A binder for this Clostridium cell division protein had to cover a largely helical surface on which aliphatic and aromatic side chains lay among charged ones. The chemical problem was to bury the nonpolar groups while leaving the charges access to water or to a partner.

Target sequence: MRKLENVIEEMIRISENKDFNNELLNIKNSINLTSPELMRMRWNQVHEIMLDYTTTNNEKPQYDWQYEVISIFSTKSIDELKSIFN

Starting minibinder, of 73 residues: MSRSERKRILNLRPFALNIVGSIGRRYPQVTPEDLDEFLDMFAKAIYAGGSPKEMIKAAREIRRSLDRILASS

Folding the sequences together gives this model.
């Protein structure tokens, strides 16, 4: 399992949303004071931020292989997905 | 590495994050640790070169893991 600090840094590096990045930084800066019980809470906070980020960043895939990846987690075919996003 | 190849690889990470996030939104029984493992599986594919074949393979492996989690919950 990756360390929470590294996950936070990666998400900040790829995110374009300042509010979510500021929330992630707050969690990262508090990690050093974290007990095992609080570490579970920090993971849950990062997951909530990640889920919120993906809700607000719904970009159309650029390449056919990306539709294939999406179709693996969907009940929709590649053609149906292309119709929805186009 | 070329500029266009670097840009292609950098764009793989937000795509992977969006997939993993949508799994987490759809399946509340999937734990934070499971979602981090899924993100790591995409990260390994990206590190291996991020070809369409590597990314699709990682997605299939993630799907199998997801199916096991859903079957046990």
């Amino acid at each position: 399992m990756r360390k929470l600090e590294n996950v936070i840094e990666e998400m900040i590096r790829i995110s374009e949303n300042k509010d979510f990045n500021n929330e992630l930084l707050n969690i990262k800066n508090s990690i050093n004071l974290t007990s095992p019980e609080l570490m579970r809470m920090r993971w849950n906070q990062v997951h909530e931020i990640m889920l919120d980020y993906t809700t607000t960043n719904n970009e159309k895939p650029q390449y056919d292989w990306q539709y294939e990846v999406i179709s693996i987690f969907s009940t929709k075919s590649i053609d149906e997905l292309k119709s929805i996003f186009n | 590495m070329s500029r266009s190849e670097r840009k292609r690889i950098l764009n793989l990470r937000p795509f992977a994050l969006n997939i993993v996030g949508s799994i987490g939104r759809r399946y509340p029984q999937v734990t934070p640790e499971d979602l981090d493992e899924f993100l790591d599986m995409f990260a390994k594919a990206i590190y291996a070169g991020g070809s369409p074949k590597e990314m699709i393979k990682a997605a299939r492996e993630i799907r199998r893991s997801l199916d096991r989690i859903l079957a046990s919950s």

All structures and binding outcomes described here were computed, and none was measured. Initially, binder helix 1 spanned target residues from Glu10 and Ile14 to Trp65 and Phe73, helix 2 lay against target Trp43 and His47, and helix 3 covered the target stretch from Trp65 to Phe73. Each variant was made from the template, the best design up to that point, and all mutations were in the binder.

## Variant 1: Asn11 and Arg26

In helix 1, Asn11 to Lys was combined with Arg26 to Lys. Asn11 had no stable partner, while Arg26 hydrogen-bonded to the backbone of target Phe73. The pair was predicted to be harmless but no improvement, and the template was kept. Lys26 only grazed target Phe73 and Ser74, suggesting that the hydrogen bond was dispensable.

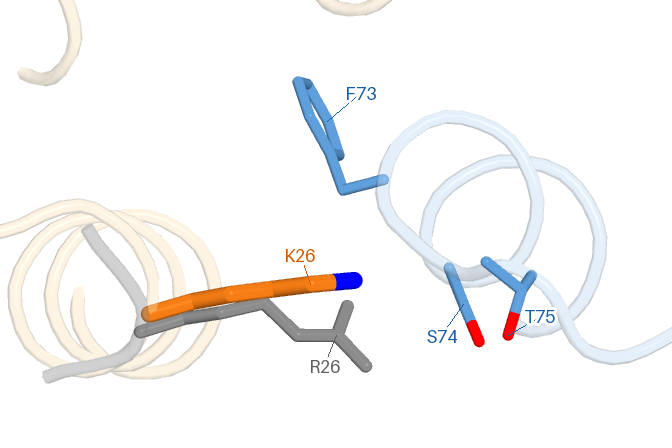
Arg26 to Lys, with the old side chain gray, the new one orange, and target Phe73, Ser74 and Thr75 blue. Throughout, dashed lines are the polar contacts of just the one model drawn; the text goes by what most predictions agree on, which may be fewer bonds.

## Variant 2: Ile9 and Ala43

Ile9 to Thr in helix 1 and Ala43 to Val in helix 2 replaced residues without lasting target contacts. The modelled interface improved greatly, and this variant became the template. Thr9 still had no steady partner and Val43 merely brushed target Val7, but the binder shifted, bringing its Arg13 against target Val7 and Met11 and its Pro14 against target Met50. This repositioning may explain the gain, which could not be assigned to either mutation.

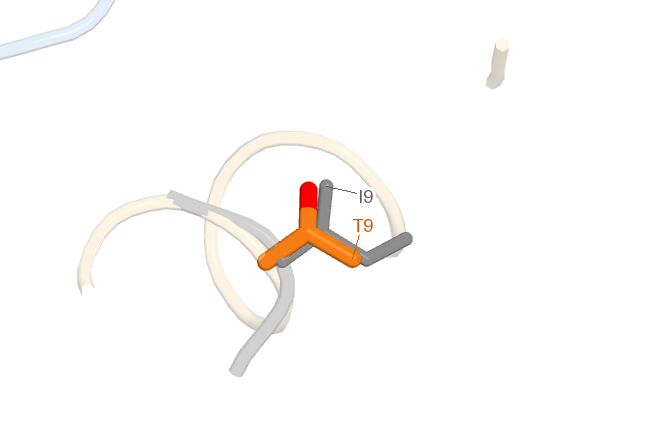
Ile9 to Thr, with the old binder laid onto the new pose and no target residue near enough to draw.

## Variant 3: Pro52 and Ile56

Helix 3 received Pro52 to Thr and Ile56 to Asp. Both original residues rested on target Trp65, and Ile56 also met target Glu68. The variant was predicted to bind far worse and was discarded. It could not be placed reliably on the target, so its contacts were unknown. A carboxylate beside Glu68 would plausibly be repelled, although losing the proline may also have mattered.

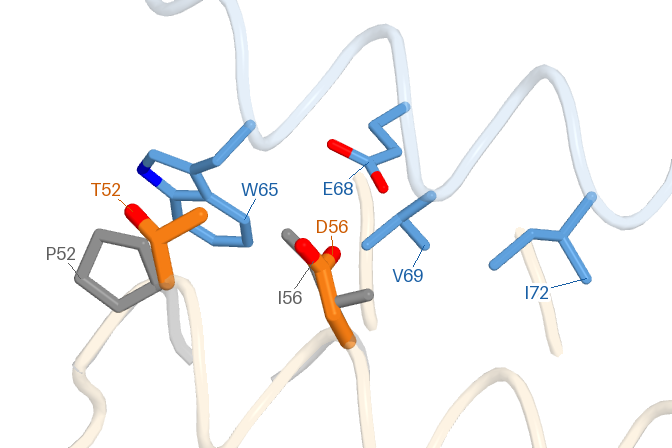
Ile56 to Asp and Pro52 to Thr, laid onto the earlier pose beside target Trp65, Glu68, Val69 and Ile72.

## Variant 4: Leu10 and Ile56

Leu10 to Arg altered a helix 1 residue lying against target Ile14 and Ser15, and Ile56 to Ser altered the partner of target Trp65 and Glu68. Together they were predicted to diminish binding sharply, and the template stood. In a shifted pose, Arg10 scarcely reached target Glu16, and Ser56 only skimmed target Val69 and Ile72. The polar replacements probably gave up useful hydrophobic burial.

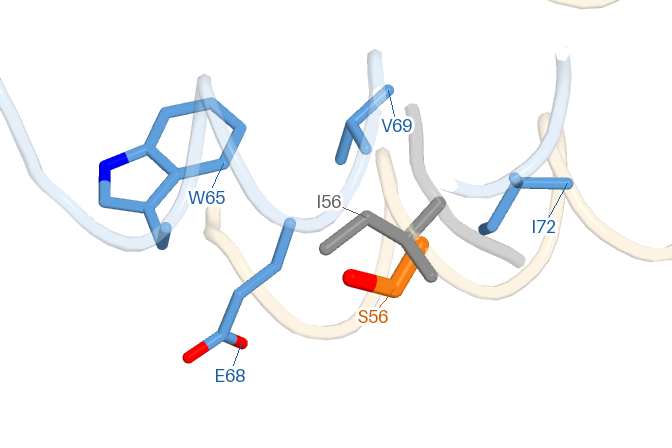
Ile56 to Ser, with target Trp65, Glu68, Val69 and Ile72.

## Variant 5: Arg13 and Met55

Arg13 to Asp in helix 1 accompanied Met55 to Ile in helix 3. Arg13 had lain across target Val7 and Met11 and formed a salt bridge with Glu10, while Met55 touched target Trp65. The modelled interface deteriorated severely, and neither mutation was kept. Ile55 still met Trp65, but Asp13 retained only Val7. A short, negative side chain near target Glu10 was the likelier cause, though it was not tested alone.

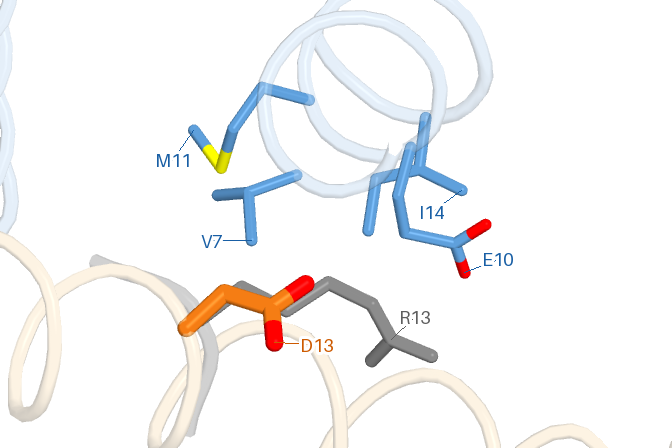
Arg13 to Asp, with target Val7, Glu10, Met11 and Ile14.

## Variant 6: Arg13

Arg13 to Leu, made alone, replaced the same partner of target Val7, Glu10 and Met11. It was predicted to boost binding and entered the template. Leu13 gave up the salt bridge but stayed against Val7 and Met11, while binder Met1 and Thr9 gained contact with target Ile14. Nonpolar packing thus appeared to matter more here than charge pairing, perhaps because leucine covers the patch without stripping water from a charged group.

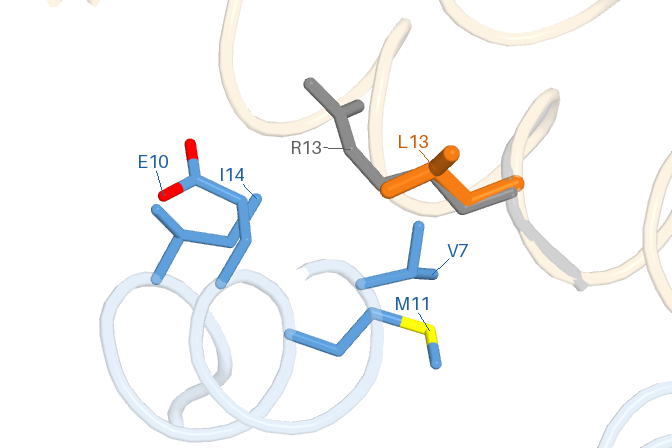
Arg13 to Leu, with target Val7, Glu10, Met11 and Ile14.

## Variant 7: Leu10 and Leu35

Leu10 to Val was paired with Leu35 to Trp in helix 2. Leu10 had contacted target Ile14 and Ser15, and Leu35 target Trp43. The combination was predicted to be very harmful and was dropped. Trp35 remained on Trp43, but Val10 hardly reached target Ile14, which also lost binder Met1, Arg6 and Thr9. The shorter valine, less suited to a helix, may have loosened the start of helix 1, though the bulky tryptophan could have contributed.

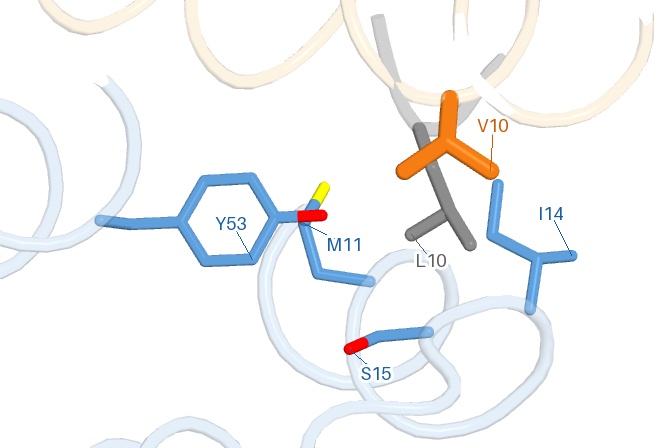
Leu10 to Val, with target Met11, Ile14, Ser15 and Tyr53.

## Variant 8: Gly21 and Leu39

The mutations were Gly21 to Met in helix 1 and Leu39 to Phe in helix 2. Gly21 lightly touched target Trp43 and His47, whereas Leu39 nestled among target Lys3, Leu4, Val7 and Trp43. Much worse binding was predicted, leaving the template unchanged. Met21 engaged target Trp43, Asn44 and His47, but Phe39 lost Lys3 and Leu4. Either larger side chain may have crowded a closely fitted region.

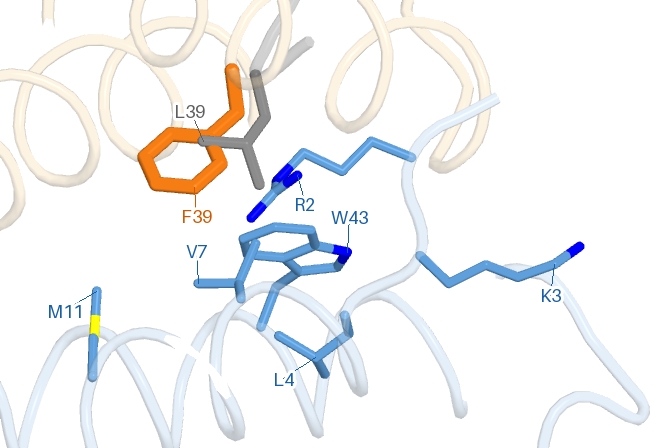
Leu39 to Phe, with target Lys3, Leu4, Val7 and Trp43 among the residues drawn.

## Variant 9: Thr31

Thr31 to Ser removed a methyl group from a loop residue in marginal contact with target Arg40. The mutation was predicted to be neutral and was not carried forward. Ser31 touched Arg40 just as lightly, so the methyl group probably contributed little.

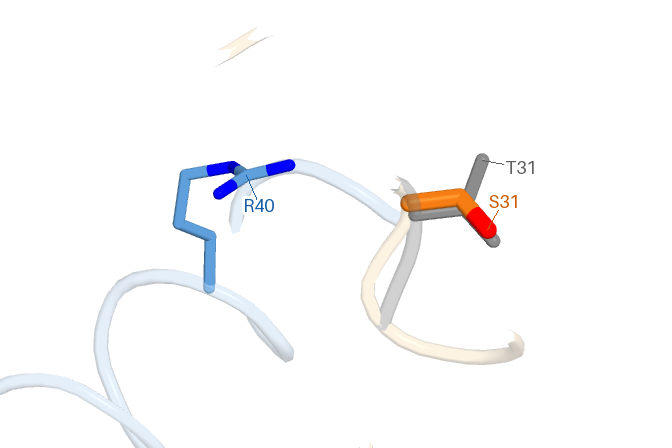
Thr31 to Ser, with target Arg40.

## Variant 10: Met55

Met55 to Phe changed a helix 3 neighbour of target Trp65. The modelled interface neither improved nor deteriorated appreciably, and the template was retained. Phe55 reached target Val69 as well as Trp65, but binder Phe15 lost Trp65, and binder Ile19 lost target Val69 and Ile70. The ring seemed to redistribute packing without adding to it.

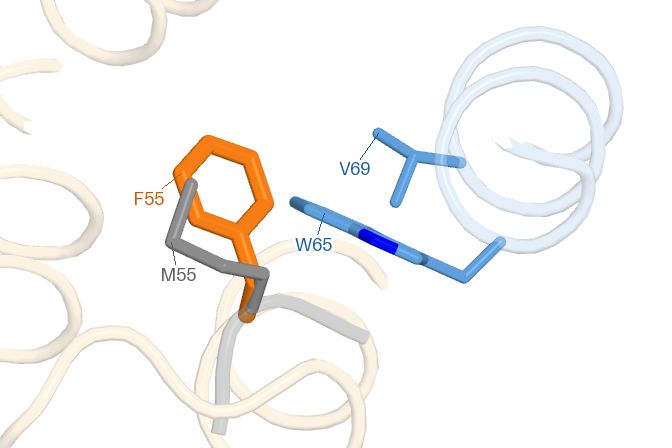
Met55 to Phe, with target Trp65 and Val69.

## Variant 11: Ile23 and Ile56

Ile23 to Trp in helix 1 came with Ile56 to His. Ile23 had rested on target Phe73, and Ile56 on target Trp65 and Glu68. The pair was predicted to diminish binding and was set aside. Both replacements kept those partners, and His56 added target Val69 and a hydrogen bond to Glu68. However, binder Ile19 and Ala59 lost Val69, so disturbed packing nearby may have outweighed the additions.

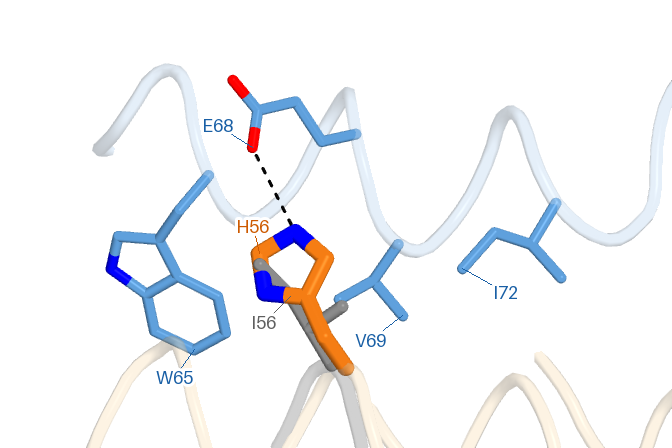
Ile56 to His, with target Trp65, Glu68, Val69 and Ile72.

## Variant 12: Val30 and Leu39

Val30 to Gln, in a loop, was combined with Leu39 to Met. The Val30 backbone hydrogen-bonded to target Arg40, and Leu39 contacted target Lys3, Leu4, Val7 and Trp43. This variant was predicted to bind far worse and was not adopted. Gln30 preserved the backbone bond, whereas Met39, like Phe39 earlier, lost Lys3 and Leu4. The recurrence suggested that leucine's shape suited this site, although neither replacement was tested alone.

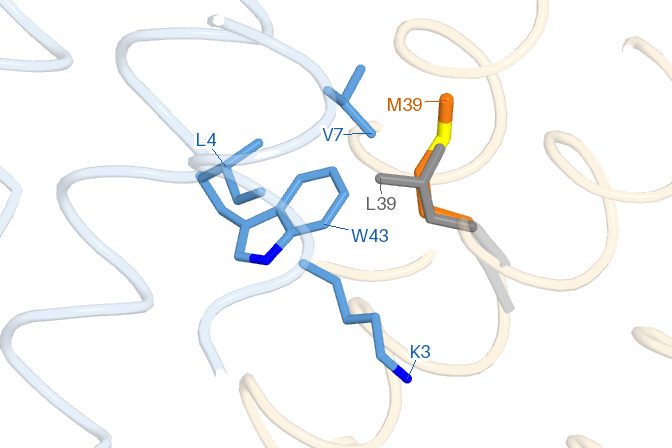
Leu39 to Met, with target Lys3, Leu4, Val7 and Trp43.

## Variant 13: Leu10 and Val43

Leu10 to Phe and Val43 to Tyr placed rings where leucine had met target Ile14 and Ser15 and valine had brushed target Val7. Predicted binding was essentially unchanged, and the template stayed. Phe10 added target Met11 and Phe20, while Tyr43 lay against target Lys3, Val7 and Glu10, hydrogen-bonding to the last. Losses elsewhere may have offset this, since binder Met1 and Thr9 left target Ile14 and binder Leu13 left Val7.

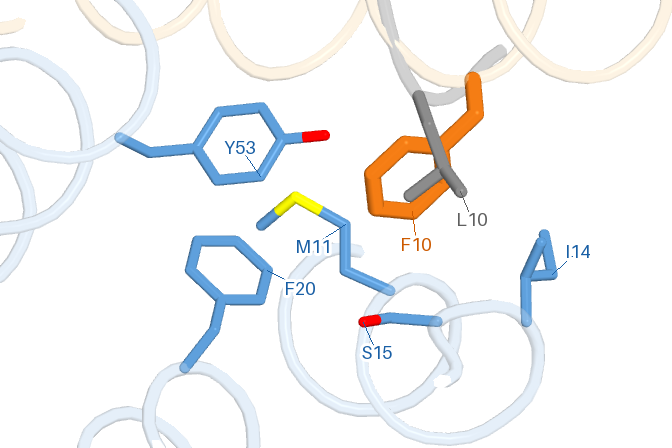
Leu10 to Phe, with target Met11, Ile14, Ser15, Phe20 and Tyr53.

## Variant 14: Arg6 and Asp40

Arg6 to Leu in helix 1 accompanied Asp40 to Leu in helix 2. Arg6 had touched target Ile14 and formed a salt bridge with target Glu16, while Asp40 lay against target Lys3. The mutations were predicted to be strongly harmful and were rejected. Leu6 kept only Ile14, and Leu40 exchanged Lys3 for target Val7. Losing complementary charge at one or both positions was a plausible cause.

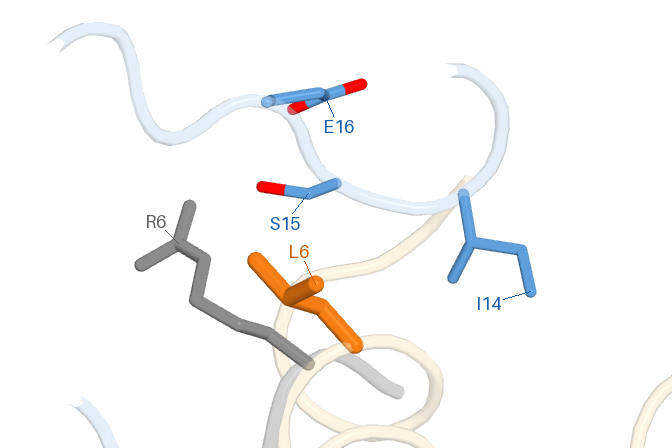
Arg6 to Leu, with the old binder laid onto the new pose beside target Ile14, Ser15 and Glu16.

## Variant 15: Tyr47

Tyr47 to Thr replaced a helix 2 residue that hydrogen-bonded to target Glu10. It was predicted to be harmless, without any gain, so the template kept tyrosine. Thr47 had no persistent partner, implying that the bond was worth little or was offset by new contacts, such as that of binder Arg26 with the target Phe73 backbone.

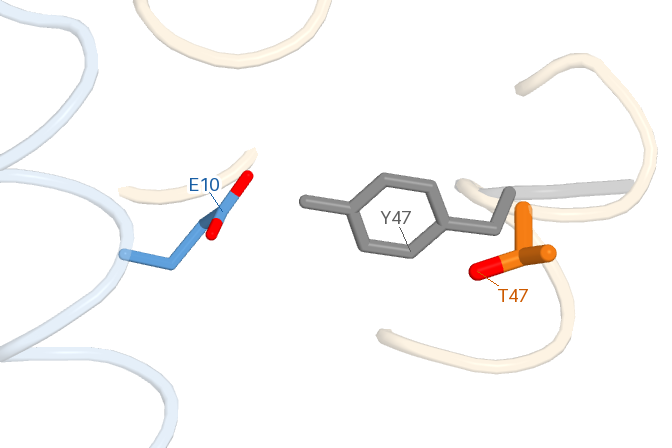
Tyr47 to Thr, with target Glu10.

## Variant 16: Pro14 and Glu33

Pro14 to Ile in helix 1 was paired with Glu33 to Asp in helix 2. Pro14 sat against target Met11, Met50 and Tyr53, while Glu33 had no regular partner. The pair was predicted to be helpful and joined the template. Binder Ile14 kept the proline's contacts and added target Phe20. Binder Asp33 and Asp36 formed salt bridges with target Arg2, as did binder Arg3 with target Glu16. Fuller packing, a restored backbone amide hydrogen and better charge pairing could each have contributed.

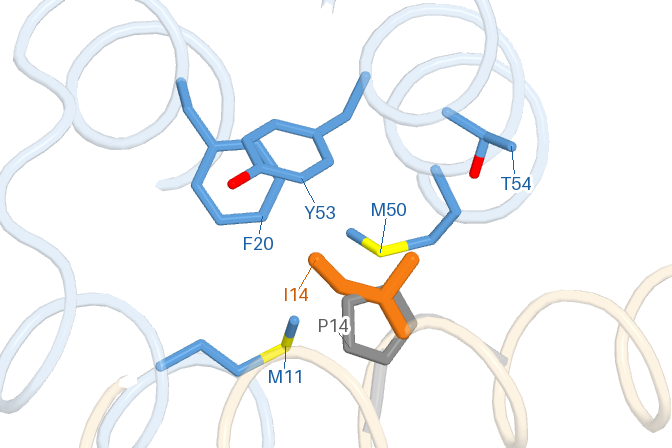
Pro14 to Ile, with target Met11, Phe20, Met50, Tyr53 and Thr54.

## The resulting design

Variant 16 was the best design overall, carrying Ile9 to Thr, Arg13 to Leu, Pro14 to Ile, Glu33 to Asp and Ala43 to Val. It was predicted to bind far better than the start, with a confidently modelled interface.

Final sequence: MSRSERKRTLNLLIFALNIVGSIGRRYPQVTPDDLDEFLDMFVKAIYAGGSPKEMIKAAREIRRSLDRILASS

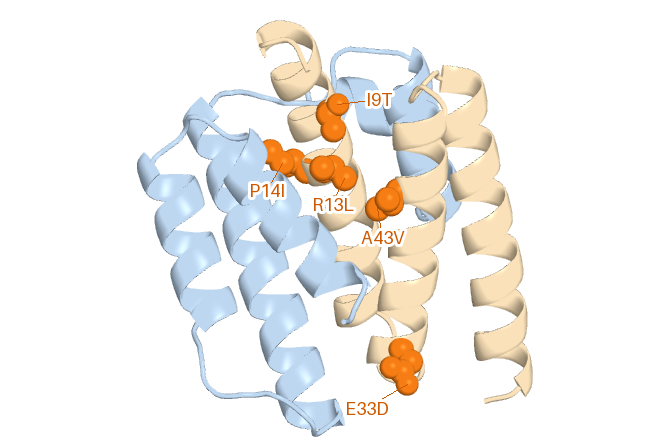
The whole final complex, with the target pale blue, the binder pale orange and side chains differing from the start as orange spheres.

The predictions favored a hydrophobic core built around helix 1. Binder Leu10, Leu13, Ile14 and Leu17 surrounded target Met11, and binder Leu39 fitted among target Leu4, Val7 and Trp43. Binder Phe15, Ile19, Ile23, Met55 and Ile56 covered the target surface from Trp65 to Phe73. Branched aliphatic side chains appeared to suit binder positions 13, 14, 39 and 56, while positions 10 and 55 also accommodated phenylalanine. Around this core, the predictions favored complementary charges, with binder Arg6 facing target Glu16, and binder Asp33, Asp36 and Asp40 facing target Arg2 and Lys3.

They argued against acids at binder positions 13 and 56, other polar residues at 56, a shorter or charged residue at 10, phenylalanine or methionine at 39, and removing the charges at 6 and 40 together. These cautions all rested on paired mutations, whereas the preference for leucine over arginine at position 13 was seen in isolation.